Client: The target is a tail terminator from Nocardia, with this sequence: MPLPPYPEFDEVMRALLADIAPVVTFESDQIEPPYIYVTRVGGREDGVADNPVIDVEYVAATRAESKQLKTAGQERIRNAGNTAPGGFLIDVAEETSGGQYIPPQNRELRGVTATVRLSYRRPRA

The starting binder is an antibody Fv: VH: QITLKESGPTLVKPTQTLTLTCTFSGFSLTYILERVSWIRQPPGKALEWLASINYKDDKNYNPSLKSRLTVTKDTSKNQVVLTMTNMDPVDTATYYCARTQSGLIDYWGQGTLVTVSS VL: DIQMTQSPSSLSTSVGDRVTITCRASQDIDDDLAWYQQKPGKAPKLLIYDATKQQSGVASRFSGSGSGTDFTFTISSLQPEDVATYFCQQIDKEPPTFGQGTKLEIK

This is the structural model for those sequences.
């Protein structure tokens, strides 16, 4: 029996963050705030786990909300190691950089960014 | 259509405990930053934020009143309950429940005037 | 707590006039400020958020400006239906706090 593939990074991020705000993999003027924009920017599979490096942008209509989204997301990430949210077996979760403001494409919105590293395993057969 | 409505006594005596119920409809608390909040307004004075609660029972209280306040919810009834102990005539105010997102208030209840007098 | 000080406490002016209300925060709140309108016997209504952004469905004559500690709310041309009390609110720090309000009347 072939091994099941690793979960997609966005599925794992939704299991961690979706009750904070909708998690999306693209931005457009048609996506209503608040939302959490996630992009895989690196990392590799090592035969035991997938180890993505993920850029996370917490986007909201107000400055206060974007900061609060970031705080909630950071807490979730800090507590995600050795857990199985949505059945995804996460060995490691950490924020490797954070708290940087990057203007969203729509300048009427507010965004706070972080970079997150995860390690998670294949689903069990 | 989103609505919130406050119910409870309109007159309490000093030292009594006030219990107010907020019944809401037209929305469900889905995200952790969506809260039902309690705000009061003494006659002719500024609004004062009291407490809030989200779907996971995460609670915030105004620090100056925290020892007197309790907020709870009953998700099955779409209700949030505020309890305020040791009422005093200075606590006479219109009490509102509201939906808040990160402190910003987008929907308000009609308010209920609570008078504290002997 | 961050204190919000509004000025003036009350204002009486004529239909068509420009109305200006100010709000000062006791410390820097960046642009985490909202403005509400409250008509007699009614709950407040959100008009402006993030200091300058107009809430959906709000008439274009209402605007806000400022950042940091000094904020201004403007009605460009007063209408009869604008008789109300106007409040600012900061949402930068817990607890969210409100100005004492400005009662607006027509001469």
């Amino acid at each position: 029996m072939p091994l099941p593939p690793y979960p997609e990074f966005d599925e794992v991020m939704r299991a961690l963050l979706a009750d904070i705000a909708p998690v999306v993999t693209f931005e457009s003027d048609q996506i209503e705030p608040p939302y959490i924009y996630v992009t895989r920017v690196g990392g590799r599979e090592d035969g035991v786990a997938d180890n993505p490096v993920i850029d996370v942008e917490y986007v909201a209509a107000t400055r206060a909300e974007s900061k609060q989204l970031k705080t909630a997301g950071q807490e979730r990430i800090r507590n995600a190691g050795n857990t199985a949210p949505g059945g995804f077996l996460i060995d490691v979760a950490e924020e490797t950089s954070g708290g940087q403001y990057i203007p969203p494409q729509n300048r009427e919105l507010r965004g706070v960014t972080a970079t997150v590293r995860l390690s998670y395993r294949r689903p069990r057969a | 259509q989103i609505t919130l409505k406050e119910s409870g006594p309109t007159l309490v005596k000093p030292t009594q405990t006030l219990t107010l119920t907020c019944t809401f409809s037209g929305f469900s608390l889905t995200y952790i930053l969506e809260r039902v909040s309690w705000i009061r307004q003494p006659p002719g004075k500024a609004l004062e934020w009291l407490a809030s609660i989200n779907y996971k029972d995460d609670k915030n209280y105004n620090p100056s009143l925290k020892s007197r306040l309790t907020v709870t919810k009953d998700t099955s009834k779409n209700q949030v309950v505020l309890t305020m102990t040791n009422m005093d005539p200075v606590d006479t105010a219109t009490y509102y429940c509201a939906r808040t997102q990160s402190g910003l208030i987008d929907y308000w209840g009609q308010g209920t005037l609570v008078t504290v007098s002997s | 707590d961050i204190q919000m000080t509004q000025s003036p406490s009350s204002l009486s002016t004529s239909v068509g006039d420009r109305v200006t209300i100010t709000c000062r925060a006791s410390q820097d709140i960046d642009d985490d400020l909202a403005w509400y309108q409250q008509k007699p016997g009614k709950a407040p209504k959100l008009l402006i958020y993030d200091a300058t952004k107009q809430q959906s469905g709000v008439a274009s004559r209402f605007s806000g400006s400022g950042s940091g500690t000094d904020f201004t709310f403007t009605i460009s041309s007063l209408q009869p239906e604008d008789v109300a009390t106007y409040f600012c609110q900061q949402i930068d720090k817990e607890p969210p706090t409100f100005g004492q309000g400005t009662k607006l009347e027509i001469k």

How does it sit?

Consultant: Every structure and outcome here is computed, not measured. Numbering is sequential along each chain, and binder residues are marked heavy or light.

Heavy CDR-H1 lies against the target loop from Asp19 to Pro22 and the nearby helix, where heavy CDR-H3 meets target Glu65 and Gln68. Several light-chain aspartates form salt bridges with target Arg63, Lys67 and Arg110. This design is our first baseline.

Client: Heavy Gln101, in CDR-H3, rests against target Glu65 and hydrogen-bonds to it. True or false: Q101L strengthens binding.

Consultant: False; predicted binding gets much weaker, and no reliable pose emerges. Leucine cannot make that hydrogen bond, and probably leaves a nonpolar group against the charged carboxylate.

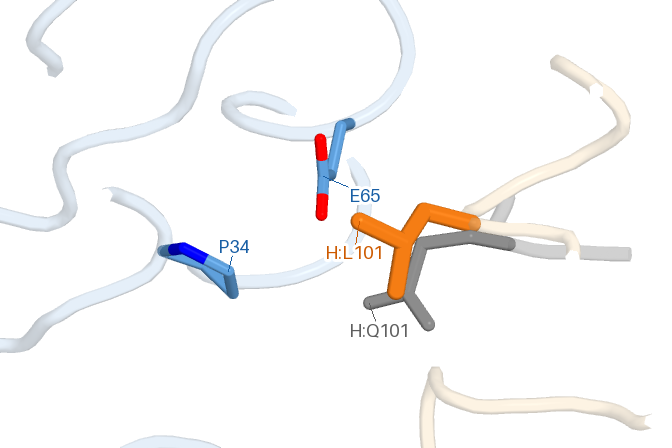
Heavy Q101L, with the old side chain in gray, the new one in orange, and target Pro34 and Glu65 in blue. Each close-up shows one of several predicted models, with close polar atoms joined by dashes; a bond that most other predictions lack is treated as absent in the text.

Client: Light Lys53, in CDR-L2, hydrogen-bonds to the backbone of target Glu108 but sits near the like charge of Arg110. Following K53S, how does the design compare with the baseline?

Consultant: It is predicted to bind worse, and its placement is uncertain. Serine removes the repulsion but may be too short to keep the hydrogen bond.

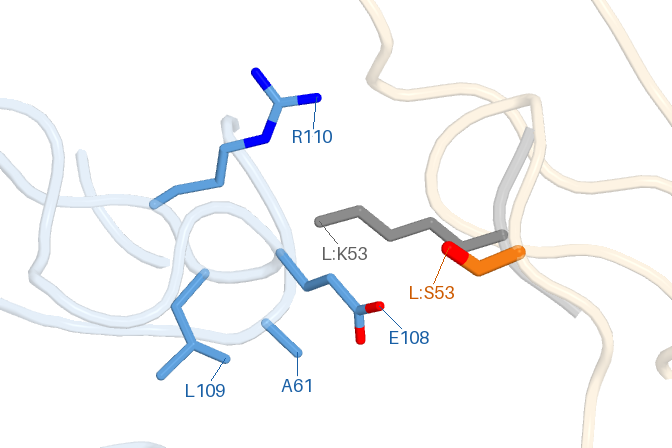
Light K53S overlaid on the baseline pose, with target Ala61, Glu108, Leu109 and Arg110.

Client: Heavy Tyr31, in CDR-H1, lies across target Asp19, Ile20, Ala21 and Pro22. What would you expect from Y31P?

Consultant: Expect much weaker binding, with no dependable pose. Proline likely gives up the broad aromatic surface covering that loop, and may also bend the binder's backbone.

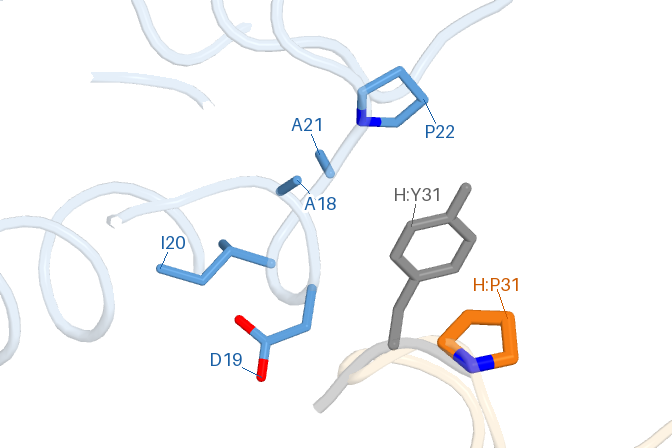
Heavy Y31P overlaid on the baseline pose, with target Ala18 through Pro22.

Client: Light Ile91, in CDR-L3, sits against target Ala64. Will I91V let the binder engage more strongly?

Consultant: No, about as strongly in the prediction, so the baseline stays. Valine only grazes target Ala64 and Gln68, which suggests that isoleucine's extra carbon contributes little.

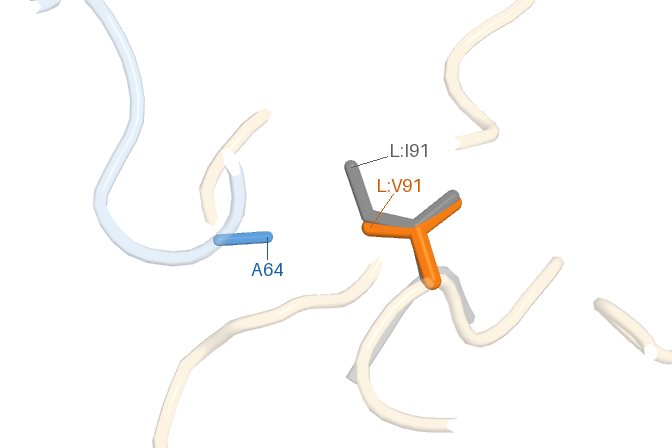
Light I91V, with target Ala64.

Client: Heavy Ser102, in CDR-H3, touches target Glu65 and hydrogen-bonds to Gln68. True or false: S102P strengthens binding.

Consultant: False; computed binding falls sharply, leaving no trustworthy pose. Proline has no hydroxyl and restricts the backbone, and either could spoil the fit against the helix.

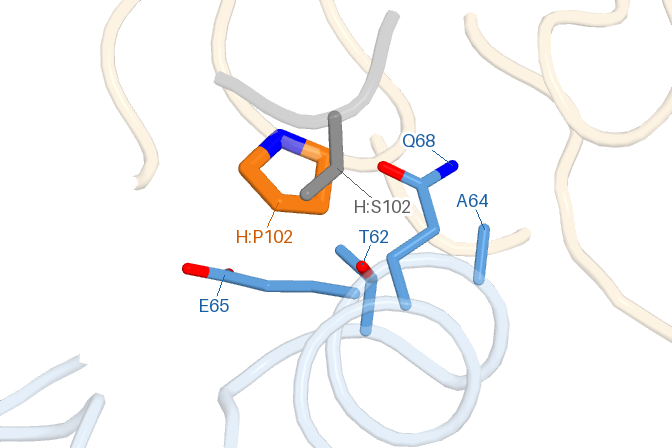
Heavy S102P overlaid on the baseline pose, with target Thr62, Ala64, Glu65 and Gln68.

Client: Heavy Ile32, in CDR-H1, makes a backbone-to-backbone hydrogen bond with target Asp19 and leans on Ile20. How does I32T compare with the baseline?

Consultant: It is predicted to bind far worse, with its position unresolved. Threonine could still make the backbone bond, so the likelier cost is a smaller, more polar side chain beside target Ile20.

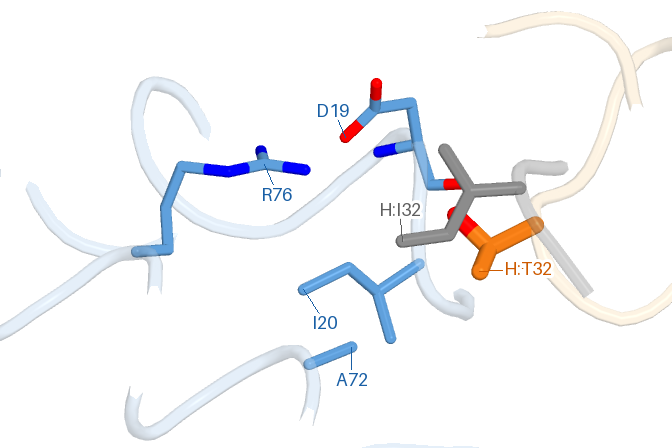
Heavy I32T overlaid on the baseline pose, with target Asp19, Ile20, Ala72 and Arg76.

Client: Light Asp92, in CDR-L3, forms salt bridges with target Arg63 and Lys67. What would you expect from D92N?

Consultant: Expect weaker binding. The new contacts are uncertain, but asparagine keeps roughly the same shape without the charge, which points to the salt bridges as the loss.

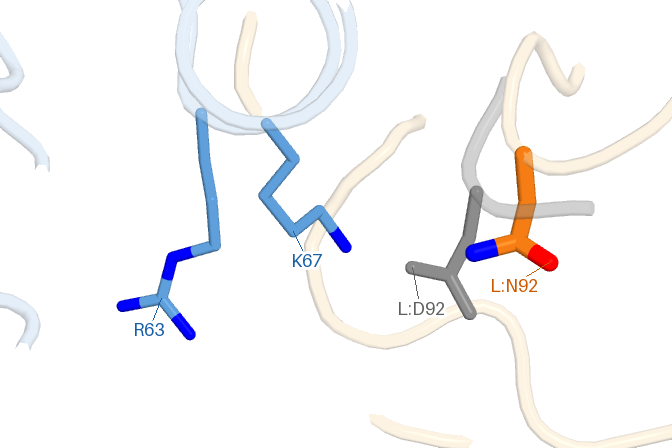
Light D92N, with target Arg63 and Lys67.

Client: Back at heavy Ile32, with its backbone bond to target Asp19 and its contact with Ile20, will I32L let the binder engage more strongly?

Consultant: Yes, more strongly as modelled, and this design becomes the baseline. Leucine keeps both contacts, while elsewhere light Asp32 loses its salt bridge to target Lys67. The contacts don't explain the gain; perhaps leucine's different branching fits this hydrophobic spot more comfortably.

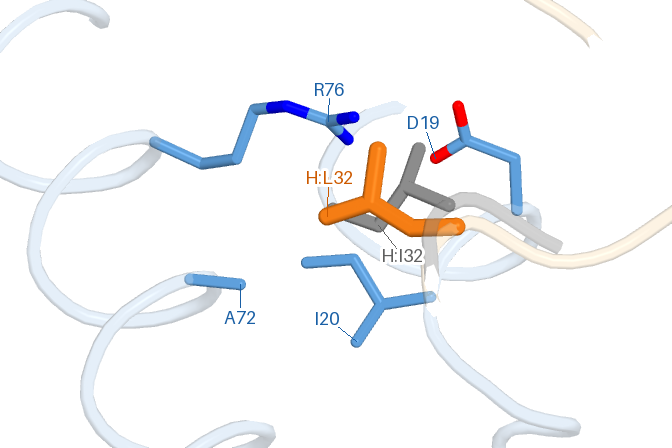
Heavy I32L, with target Asp19, Ile20, Ala72 and Arg76.

Client: Heavy Ser102 still meets target Glu65 and Gln68. True or false: adding S102H strengthens binding.

Consultant: False; predicted binding is far weaker, and the pose is unreliable. Histidine can form hydrogen bonds, but its ring may be too bulky here. Taken with proline, that suggests a need for something small and polar.

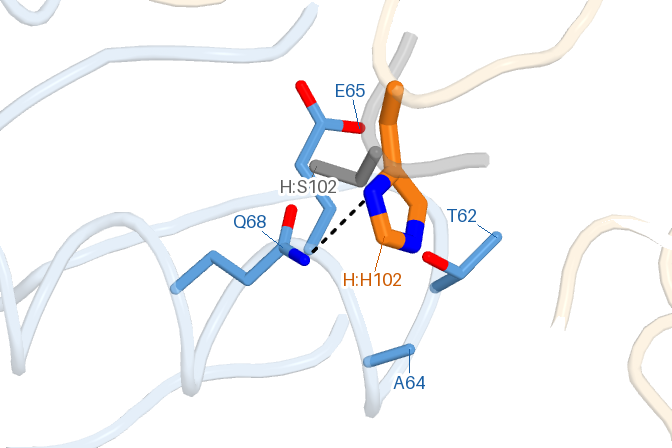
Heavy S102H, with target Thr62, Ala64, Glu65 and Gln68.

Client: Heavy Leu32 now holds the backbone bond to target Asp19 and the contact with Ile20. Following L32Q, how does the design compare?

Consultant: It is computed to bind far worse than the baseline, without a clear placement. Glutamine is close to leucine in size but polar. As with threonine, the likely problem is lost hydrophobic packing.

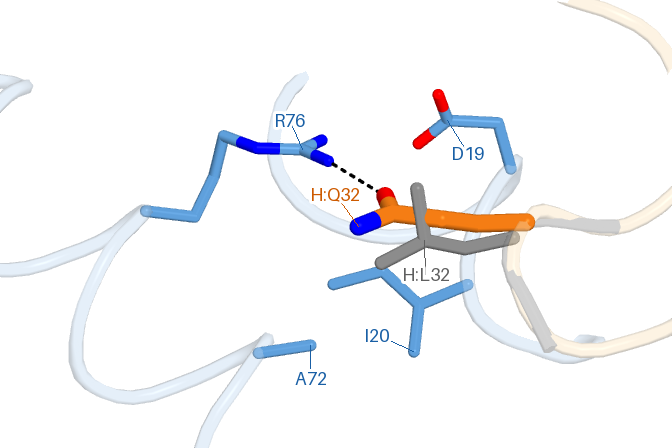
Heavy L32Q, with target Asp19, Ile20, Ala72 and Arg76.

Client: Light Asp32, in CDR-L1, nestles against target Arg63 and Ala64, with a salt bridge to the first and a hydrogen bond to the second's backbone. What would you expect from D32H?

Consultant: Expect much weaker binding, with no settled pose. A larger, mostly neutral ring is probably a poor substitute for a carboxylate beside arginine.

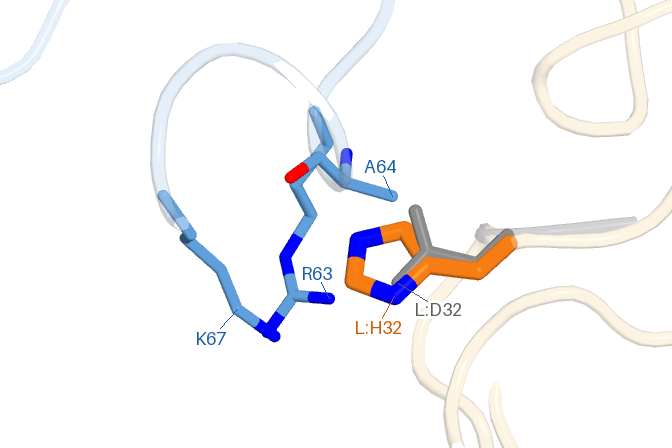
Light D32H overlaid on the baseline pose, with target Arg63, Ala64 and Lys67.

Client: Light Ile29, also in CDR-L1, only brushes target Arg63. Will I29T let the binder engage more strongly?

Consultant: No, far less strongly by prediction, and no convincing pose appears. So slight a contact doesn't explain the drop. The isoleucine may support the loop that presents light Asp30, Asp31 and Asp32.

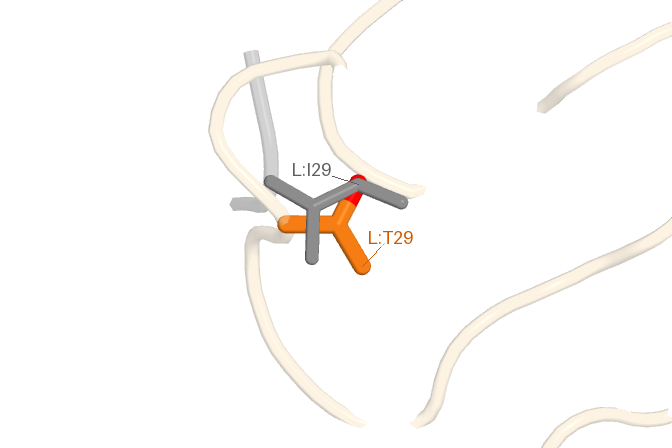
Light I29T overlaid on the baseline pose, with no target residue close enough to draw.

Client: Light Asp92 pairs with target Arg63 and Lys67. True or false: D92E strengthens binding.

Consultant: False; modelled binding gets much weaker, and the new contacts cannot be assigned. Glutamate keeps the charge but reaches farther. Alongside the asparagine result, this suggests that both charge and length matter.

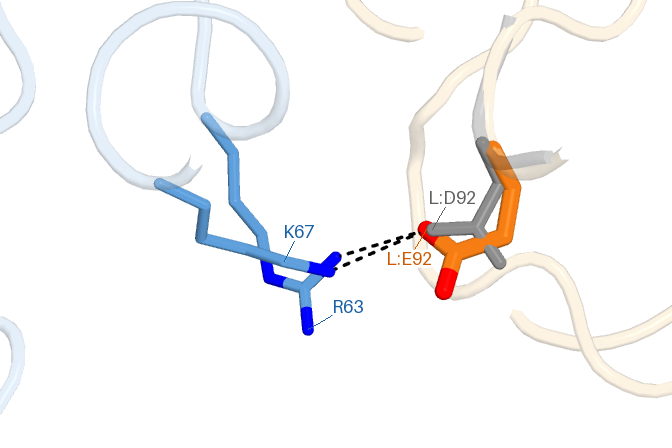
Light D92E, with target Arg63 and Lys67.

Client: Heavy Gly103, in CDR-H3, has no consistent contact with the target. Following G103S, how does the design compare with the baseline?

Consultant: It is predicted to bind far better and becomes the baseline, retaining heavy I32L. The new serine hydrogen-bonds to target Glu65, and the pose shifts. Heavy Leu32 gains a backbone-to-backbone bond with target Ile20. Heavy Leu33 leaves target Gln68 and picks up Pro34 and Glu65, while heavy Gln101 lets go of target Glu65. The gain may come from both the new serine bond and this reseating.

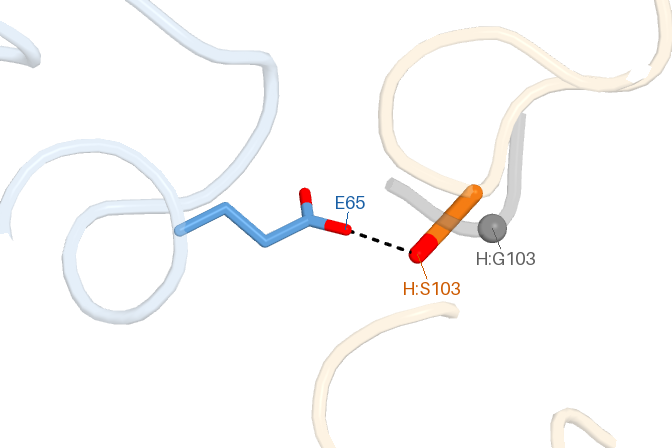
Heavy G103S, with the previous binder overlaid on the new pose and target Glu65 drawn.

Client: In that pose, heavy Ser102 rests on target Pro34 and Ala61, hydrogen-bonding to the Ala61 backbone and to Glu65. What would you expect from S102N?

Consultant: Expect much weaker binding, with the pose in doubt. Asparagine is polar too, but its larger amide probably cannot fit where the short hydroxyl does.

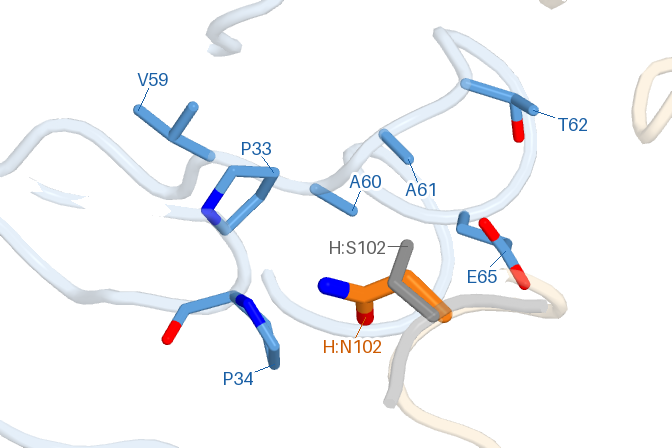
Heavy S102N overlaid on the baseline pose, with target residues including Pro34, Ala61 and Glu65.

Client: Which design ranks highest overall?

Consultant: The one carrying heavy I32L/G103S, which has a confidently modelled interface and is predicted to bind far better than the start. Its sequence is: VH: QITLKESGPTLVKPTQTLTLTCTFSGFSLTYLLERVSWIRQPPGKALEWLASINYKDDKNYNPSLKSRLTVTKDTSKNQVVLTMTNMDPVDTATYYCARTQSSLIDYWGQGTLVTVSS VL: DIQMTQSPSSLSTSVGDRVTITCRASQDIDDDLAWYQQKPGKAPKLLIYDATKQQSGVASRFSGSGSGTDFTFTISSLQPEDVATYFCQQIDKEPPTFGQGTKLEIK

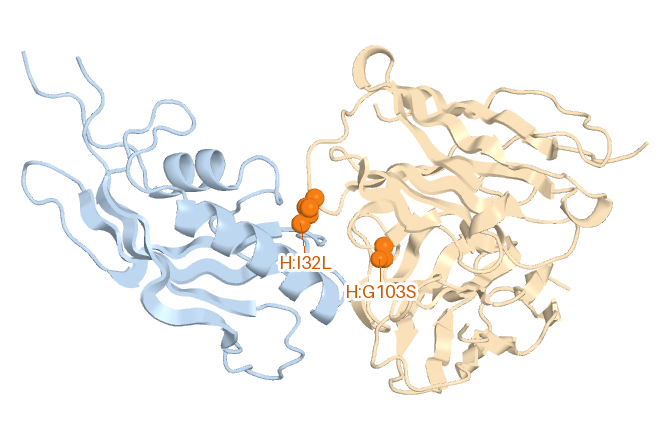
The whole final complex, with the target in pale blue, the binder in pale orange, and the side chains changed by heavy I32L/G103S as orange spheres.

Client: So what does this target want from a binder?

Consultant: Along the target loop from Ala18 to Pro22, the predictions favor a broad aromatic side chain at heavy 31 and a hydrophobic one at heavy 32, preferably leucine. Heavy Tyr55 adds hydrogen bonds to target Asp19, and heavy Leu33 covers target Pro34, Glu65 and Leu69, though neither position is varied here.

Around target Glu65, they favor small hydroxyl side chains, with serine at both heavy 102 and 103.

For the target's basic residues, they favor aspartates. In the final pose, light Asp30 pairs with target Arg63, and light Asp31 and Asp50 with target Arg110. Light Ile29, Asp32, Lys53 and Asp92 and heavy Gln101 also look worth keeping, while light 91 tolerates valine, but those comparisons all precede the shift in pose.

They disfavor proline at heavy 31 or 102, polar side chains at heavy 32, added bulk at heavy 102, and removing the charge or extending the reach of aspartates that face target Arg63.